Researcher: The target is hydroxymyristoyl-ACP dehydratase from Bacteroidota: MKVTKELIIEHFPCKSPYCFINEIIEVNADHILASYLFKQNEFFFAGHFPGNPVVPGAILQEAAAQIGLLAFGMYLLGNGIEVLSDLPVELPAALLTMKLPDVAALEKKMNNIFYLTSANMDYKYFVKPNDKIFVYAEKVFFRLNKLKCKVRIENQDKVLISKGIMSGVVIKAK

The starting design is a 67-residue minibinder: DRDDFVDQVLDYFYSLYQNGVENGSSKEELEELLSAAKEFFSENASEEYSEEVDEVLDDAEKRISKV

Modelled complex:
Amino acid sequence: MKVTKELIIEHFPCKSPYCFINEIIEVNADHILASYLFKQNEFFFAGHFPGNPVVPGAILQEAAAQIGLLAFGMYLLGNGIEVLSDLPVELPAALLTMKLPDVAALEKKMNNIFYLTSANMDYKYFVKPNDKIFVYAEKVFFRLNKLKCKVRIENQDKVLISKGIMSGVVIKAK
Amino acid sequence: DRDDFVDQVLDYFYSLYQNGVENGSSKEELEELLSAAKEFFSENASEEYSEEVDEVLDDAEKRISKV
Repeated sequence: MKVTKELIIEHFPCKSPYCFINEIIEVNADHILASYLFKQNEFFFAGHFPGNPVVPGAILQEAAAQIGLLAFGMYLLGNGIEVLSDLPVELPAALLTMKLPDVAALEKKMNNIFYLTSANMDYKYFVKPNDKIFVYAEKVFFRLNKLKCKVRIENQDKVLISKGIMSGVVIKAK
Repeated sequence: DRDDFVDQVLDYFYSLYQNGVENGSSKEELEELLSAAKEFFSENASEEYSEEVDEVLDDAEKRISKV
């Protein structure tokens, strides 16, 4: 059974007020695109900065990690990776003809946690209350429970907010 | 100038043996998979991938040996 973008949202382990994903727009083995609308009443705006609310860079990094590592990692861990048809070399028959066993029950596949292991982010523009961000993450690799992605954040007007590279460990919870 | 396809095949191979071990593939099937992967990476992966390839193959050998 395939892990869908709707199931990822339904079973997402981050909850309000520390959940920065509203909708997964697109997800496959190569990338994820998702959005989040920063509300007027987000907990950090009162203090950052009084009278001049701006989303902290640390929160933008967290949103990128929740989308690009946790949500994307849930997809990759749950669905596996399919053979790519455009490889410049042939795969050996054993890699192509191996019978995949039936996938475990959906509940087991959705019991995941992650933690960020590294991030290198550039911040190009600010995000204010009522701004919507779109986070695009492209897989660099996913193996040995480690996910590394190139990430890009744009606002609703397609202005580049941030870009960088991040990695984390996505594992099953007990 | 890394070979993008090697990363893709490493991820694919990891996905296969992780799913196979988790969901009950036979040891014989997994050993055939591992042998084919070793040959593939020996023939197709440049030396700059050697750490990544060794790390994945070592993990696969360890996990498959326990099946």

How does it sit?

Modeller: All structures and binding outcomes here are computed predictions, not measurements. Helix 1 makes most of the contacts, reaching the target's hydrophobic I81, L91 and L95 and its basic K139, R143 and K172. Helix 2 lies against target V89, P92 and L95, and helix 3 against target L144.

Researcher: Binder L33 in helix 2 touches target L95, and E55 in helix 3 touches target L144. Is L33N+E55V worth pursuing?

Modeller: No, it is predicted to bind worse than the starting design, with no reliable placement. Polar asparagine may suit L95 poorly, but either replacement could be responsible.

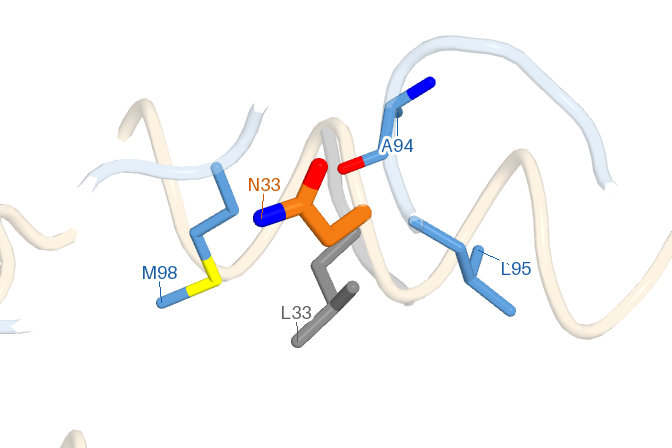
L33N overlaid on the earlier pose, with the old side chain gray, the new one orange, and target A94, L95 and M98 blue. Dashes in these pictures mark polar contacts in a single prediction; the description keeps to bonds found in a majority of the models.

Researcher: In helix 1, L10 meets target R143, while Y12 nestles among target I81, E82, V83, L91 and L95 and hydrogen-bonds to the L95 backbone. Should we expect L10V+Y12L to improve the binder?

Modeller: No, expect a large decline. The new contacts are uncertain. Both side chains shrink and the tyrosine hydroxyl disappears, which plausibly loosens the fit.

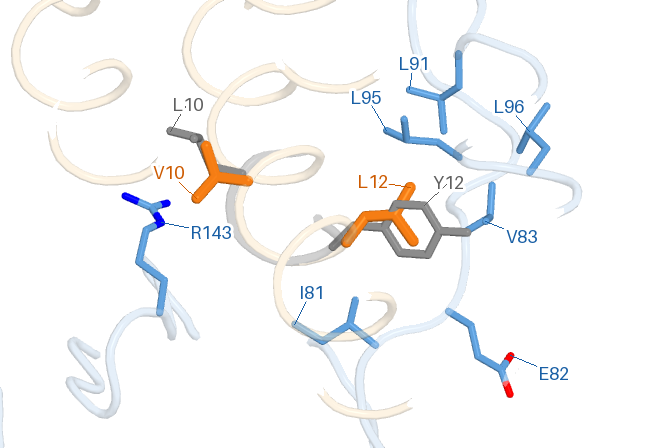
L10V+Y12L overlaid on the earlier pose, near target I81, L91, L95 and R143.

Researcher: F5 in helix 1 rests on target P88 and V89. Does F5L at least match the best design so far?

Modeller: No, its predicted binding falls short, and its pose is unresolved. Leucine may cover the proline less well than an aromatic ring does.

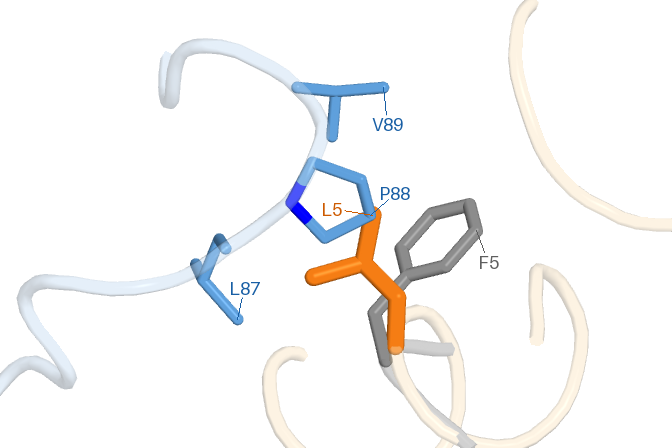
F5L overlaid on the earlier pose, beside target L87, P88 and V89.

Researcher: D11 in helix 1 forms salt bridges with target K139 and R143, touches F141 and hydrogen-bonds to the F142 backbone. Is binding better or worse after D11E?

Modeller: Worse, the prediction says, without a dependable pose. The charge is preserved, so the extra length probably disturbs the geometry.

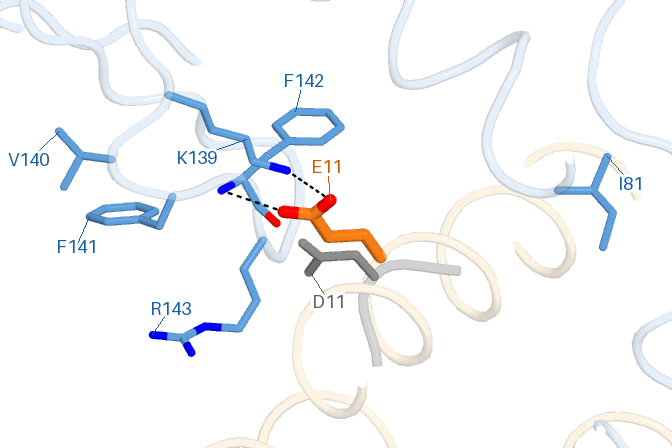
D11E with target K139, F141, F142 and R143.

Researcher: Q8 in helix 1 leans on target L84. What's the verdict on Q8E?

Modeller: Unfavorable: weaker predicted binding. No clear arrangement emerges, but a charge beside that leucine may be costly.

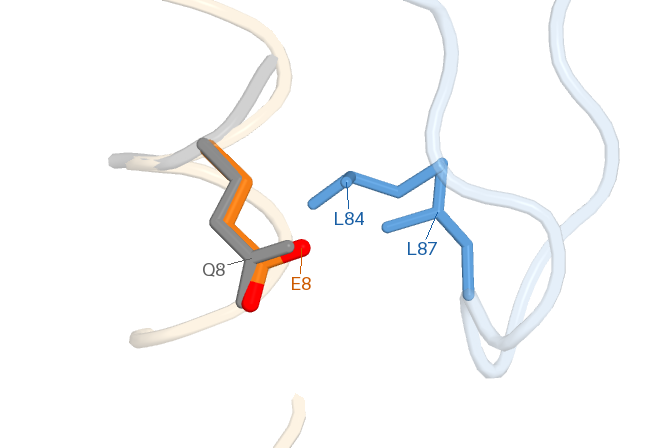
Q8E overlaid on the earlier pose, near target L84 and L87.

Researcher: Returning to binder D11 and its bridges to target K139 and R143, is D11W worth pursuing?

Modeller: No, modelled binding is worse. Where the ring would sit is unclear, but it cannot form salt bridges and may crowd the site.

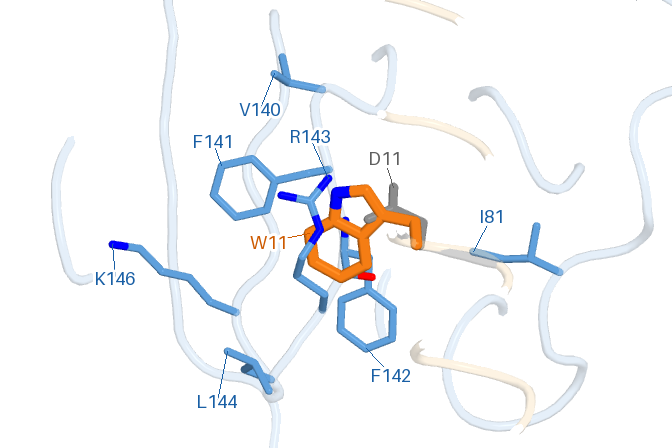
D11W overlaid on the earlier pose, near target F141, F142 and R143.

Researcher: D11Y+E29Q replaces that same aspartate along with E29 in helix 2, which only grazes target K99. Should we expect improvement?

Modeller: No, expect a decline. The placement is doubtful. Losing the aspartate is the likelier cause, given the single replacements there, although E29Q is never tested alone.

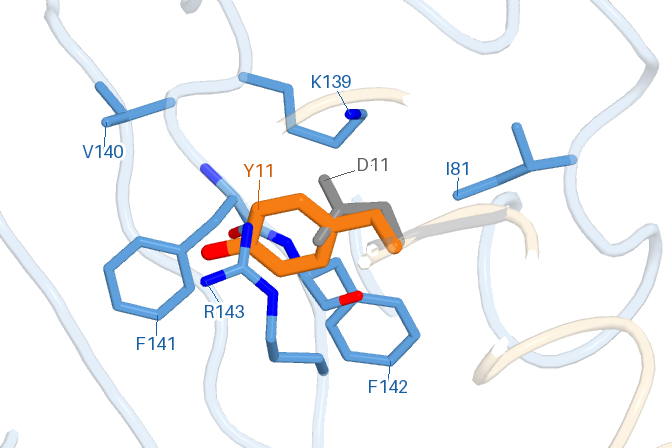
D11Y overlaid on the earlier pose, near target K139, F142 and R143.

Researcher: Binder F5 covers target P88 and V89, and D59 in helix 3 touches target L144. Is F5I+D59E at least as good as the best design so far?

Modeller: No, it is predicted to fall short, with no settled pose. That fits a preference for a ring at position 5, though D59E may contribute.

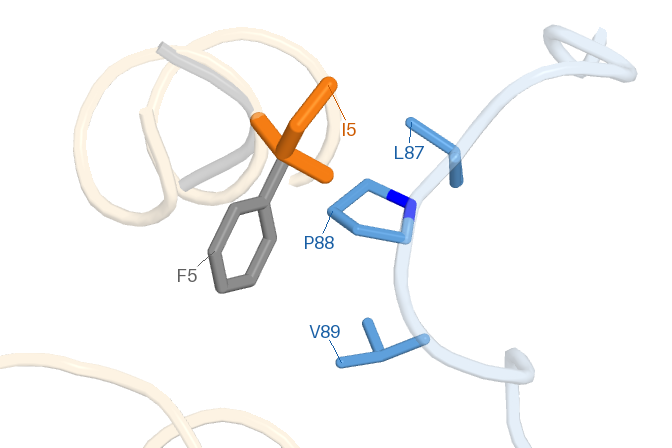
F5I overlaid on the earlier pose, beside target L87, P88 and V89.

Researcher: Would binding be better or worse with L33E, where the binder's leucine meets target L95?

Modeller: Far worse, as computed. There are no trustworthy contacts to inspect, but burying a carboxylate against leucine is probably expensive. Both variants with a polar residue here lose ground.

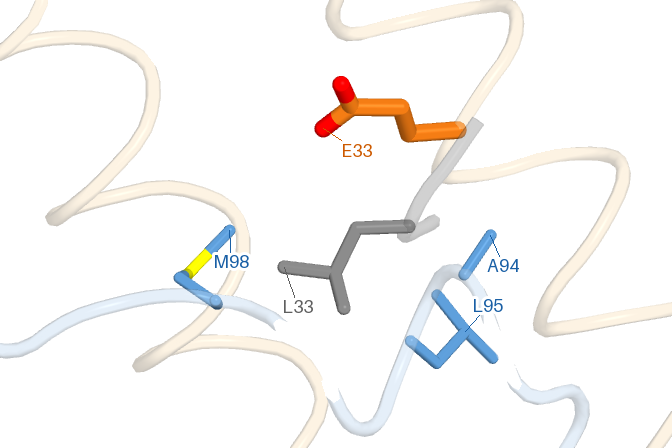
L33E with target A94, L95 and M98.

Researcher: N44 in helix 2 lies against target V89. What's the verdict on N44V?

Modeller: Unfavorable: much weaker predicted binding, and no reliable pose. The contacts don't explain it, since valine should suit a hydrophobic neighbor. Its branching close to the backbone might unsettle the helix.

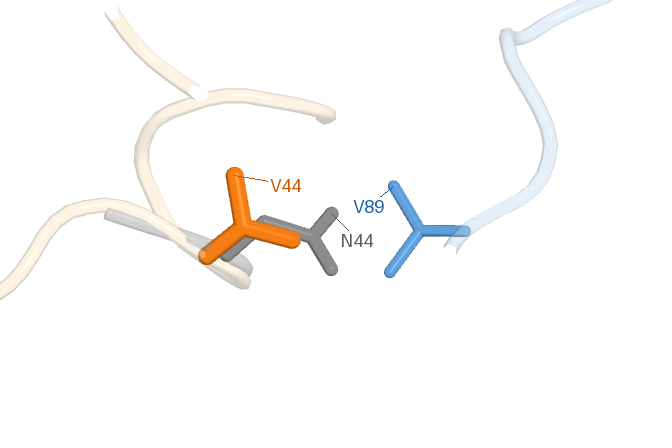
N44V overlaid on the earlier pose, beside target V89.

Researcher: Binder D11 pairs with target K139 and R143, and binder Y12 fills the patch around target I81 and L91. Is D11L+Y12R worth pursuing?

Modeller: No, it is expected to bind worse. The pose is uncertain, but removing salt bridges and putting a charge in a largely hydrophobic patch could each hurt.

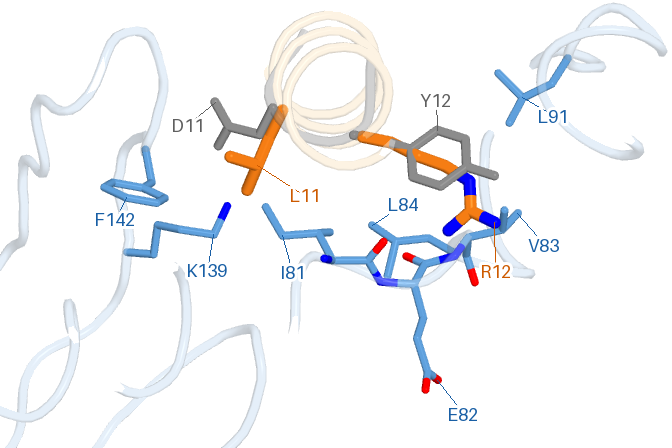
D11L+Y12R overlaid on the earlier pose, near target I81, E82, L91 and K139.

Researcher: E22 in helix 1 forms a salt bridge with target K172. Should E22I improve the binder?

Modeller: No, expect a decline. The variant has no convincing placement, and the lost charge pair is the likely cost.

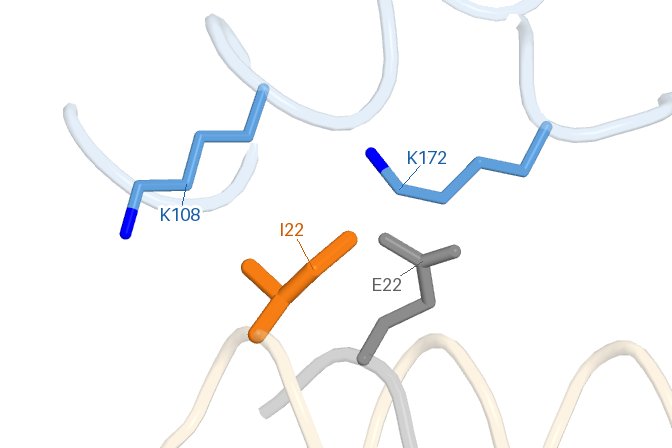
E22I with target K108 and K172.

Researcher: Q18 in helix 1 just brushes target L77 and N145. The starting design is still the best design so far. Does Q18D clear that bar?

Modeller: Yes, its predicted binding surpasses it by a wide margin, so Q18D is carried forward. D18 forms a salt bridge with target K172, and binder A36 gains contact with target L95. Turning a nearly idle position into a charge partner probably explains the gain, even though binder R63 now sits near the like-charged K172.

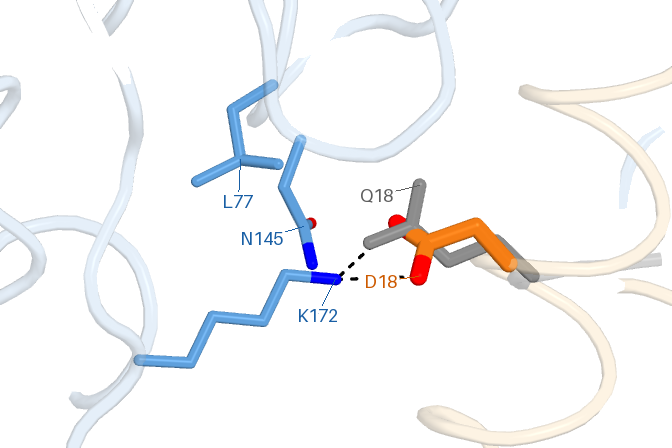
Q18D with target L77, N145 and K172.

Researcher: In that design, L16 in helix 1 touches target L95 and M98, and binder N44 still meets target V89. Better or worse after L16R+N44Y?

Modeller: Better, by the prediction, and both replacements join Q18D. R16 keeps those contacts and adds hydrogen bonds to the backbone of target I81 and L95, while Y44 rests on target V89. Binder F13 gains contact with target L95, binder L33 with target A94, and binder E22 bridges to target K109. Binder V9 loses target L87, and binder Y12 loses target E82 and its hydrogen bond to L95.

Arginine may fit because its stem covers hydrophobic surface while its tip reaches backbone carbonyls, but neither replacement can be credited alone.

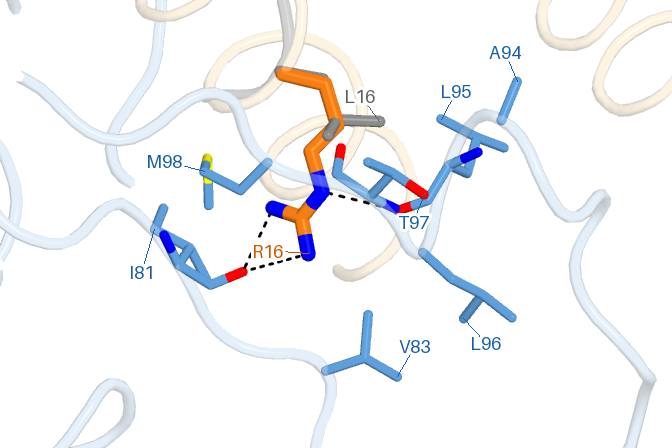
L16R with target I81, L95 and M98.

Researcher: Y14 in helix 1 lies on target R143 and L144 and hydrogen-bonds to both the backbone and side chain of N145. What's the verdict on Y14W?

Modeller: Unfavorable: weaker predicted binding than the best design so far, so Y14 stays. W14 touches target F142 through N145 but makes neither hydrogen bond, which may explain the decline. Binder Y12 recovers its contacts with target E82 and L95. However, binder R16 stops resting against target L95, and binder E22 and L33 lose target K109 and A94, respectively.

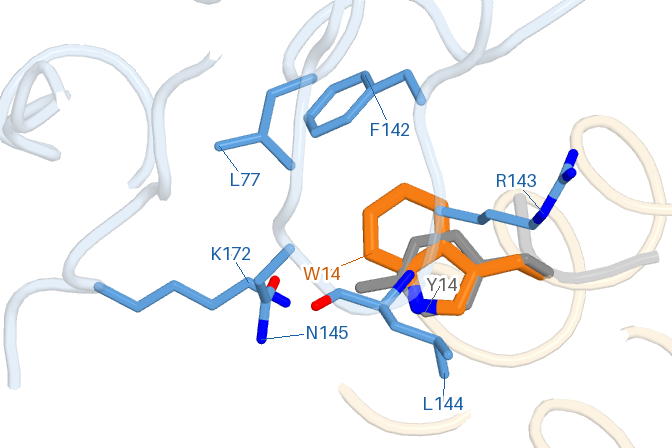
Y14W with target F142, R143, L144 and N145.

Researcher: Which design is best overall?

Modeller: Q18D+L16R+N44Y, which has a confidently modelled interface and is predicted to bind far better than the start: DRDDFVDQVLDYFYSRYDNGVENGSSKEELEELLSAAKEFFSEYASEEYSEEVDEVLDDAEKRISKV

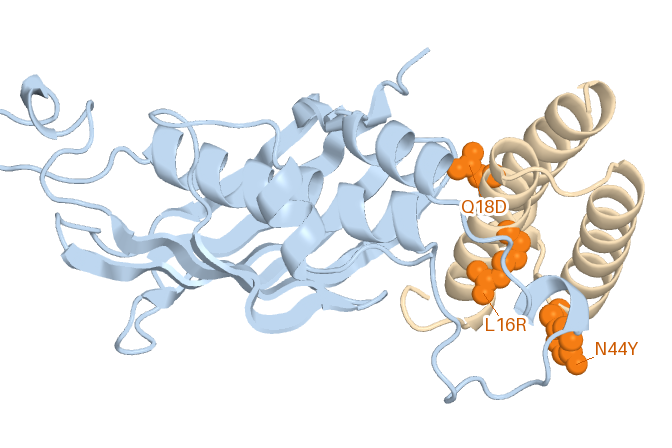
The final complex, with the target pale blue, the binder pale orange, and the side chains of L16R, Q18D and N44Y as orange spheres.

Researcher: What does this target want from a binder?

Modeller: The predictions favor acidic residues on helix 1 facing the target's positive charges: a short aspartate at 11 for K139 and R143, aspartate at 18 for K172, and glutamate at 22 for K109 and K172. They also favor binder Y14, with its hydrogen bonds to target N145.

Along the target's hydrophobic stretch from I81 to M98, binder F5, Y12, L33 and F40 supply aromatic or aliphatic cover, though Y12 is only replaced in pairs and F40 is untested. Binder R16 and Y44 are favored together, offering backbone hydrogen bonds and a ring against target V89.

The predictions argue against lengthening or neutralizing binder D11, neutralizing E22, dropping the ring at 5, placing glutamate at 8 or 33 beside target leucines, and using valine at 44 or tryptophan at 14.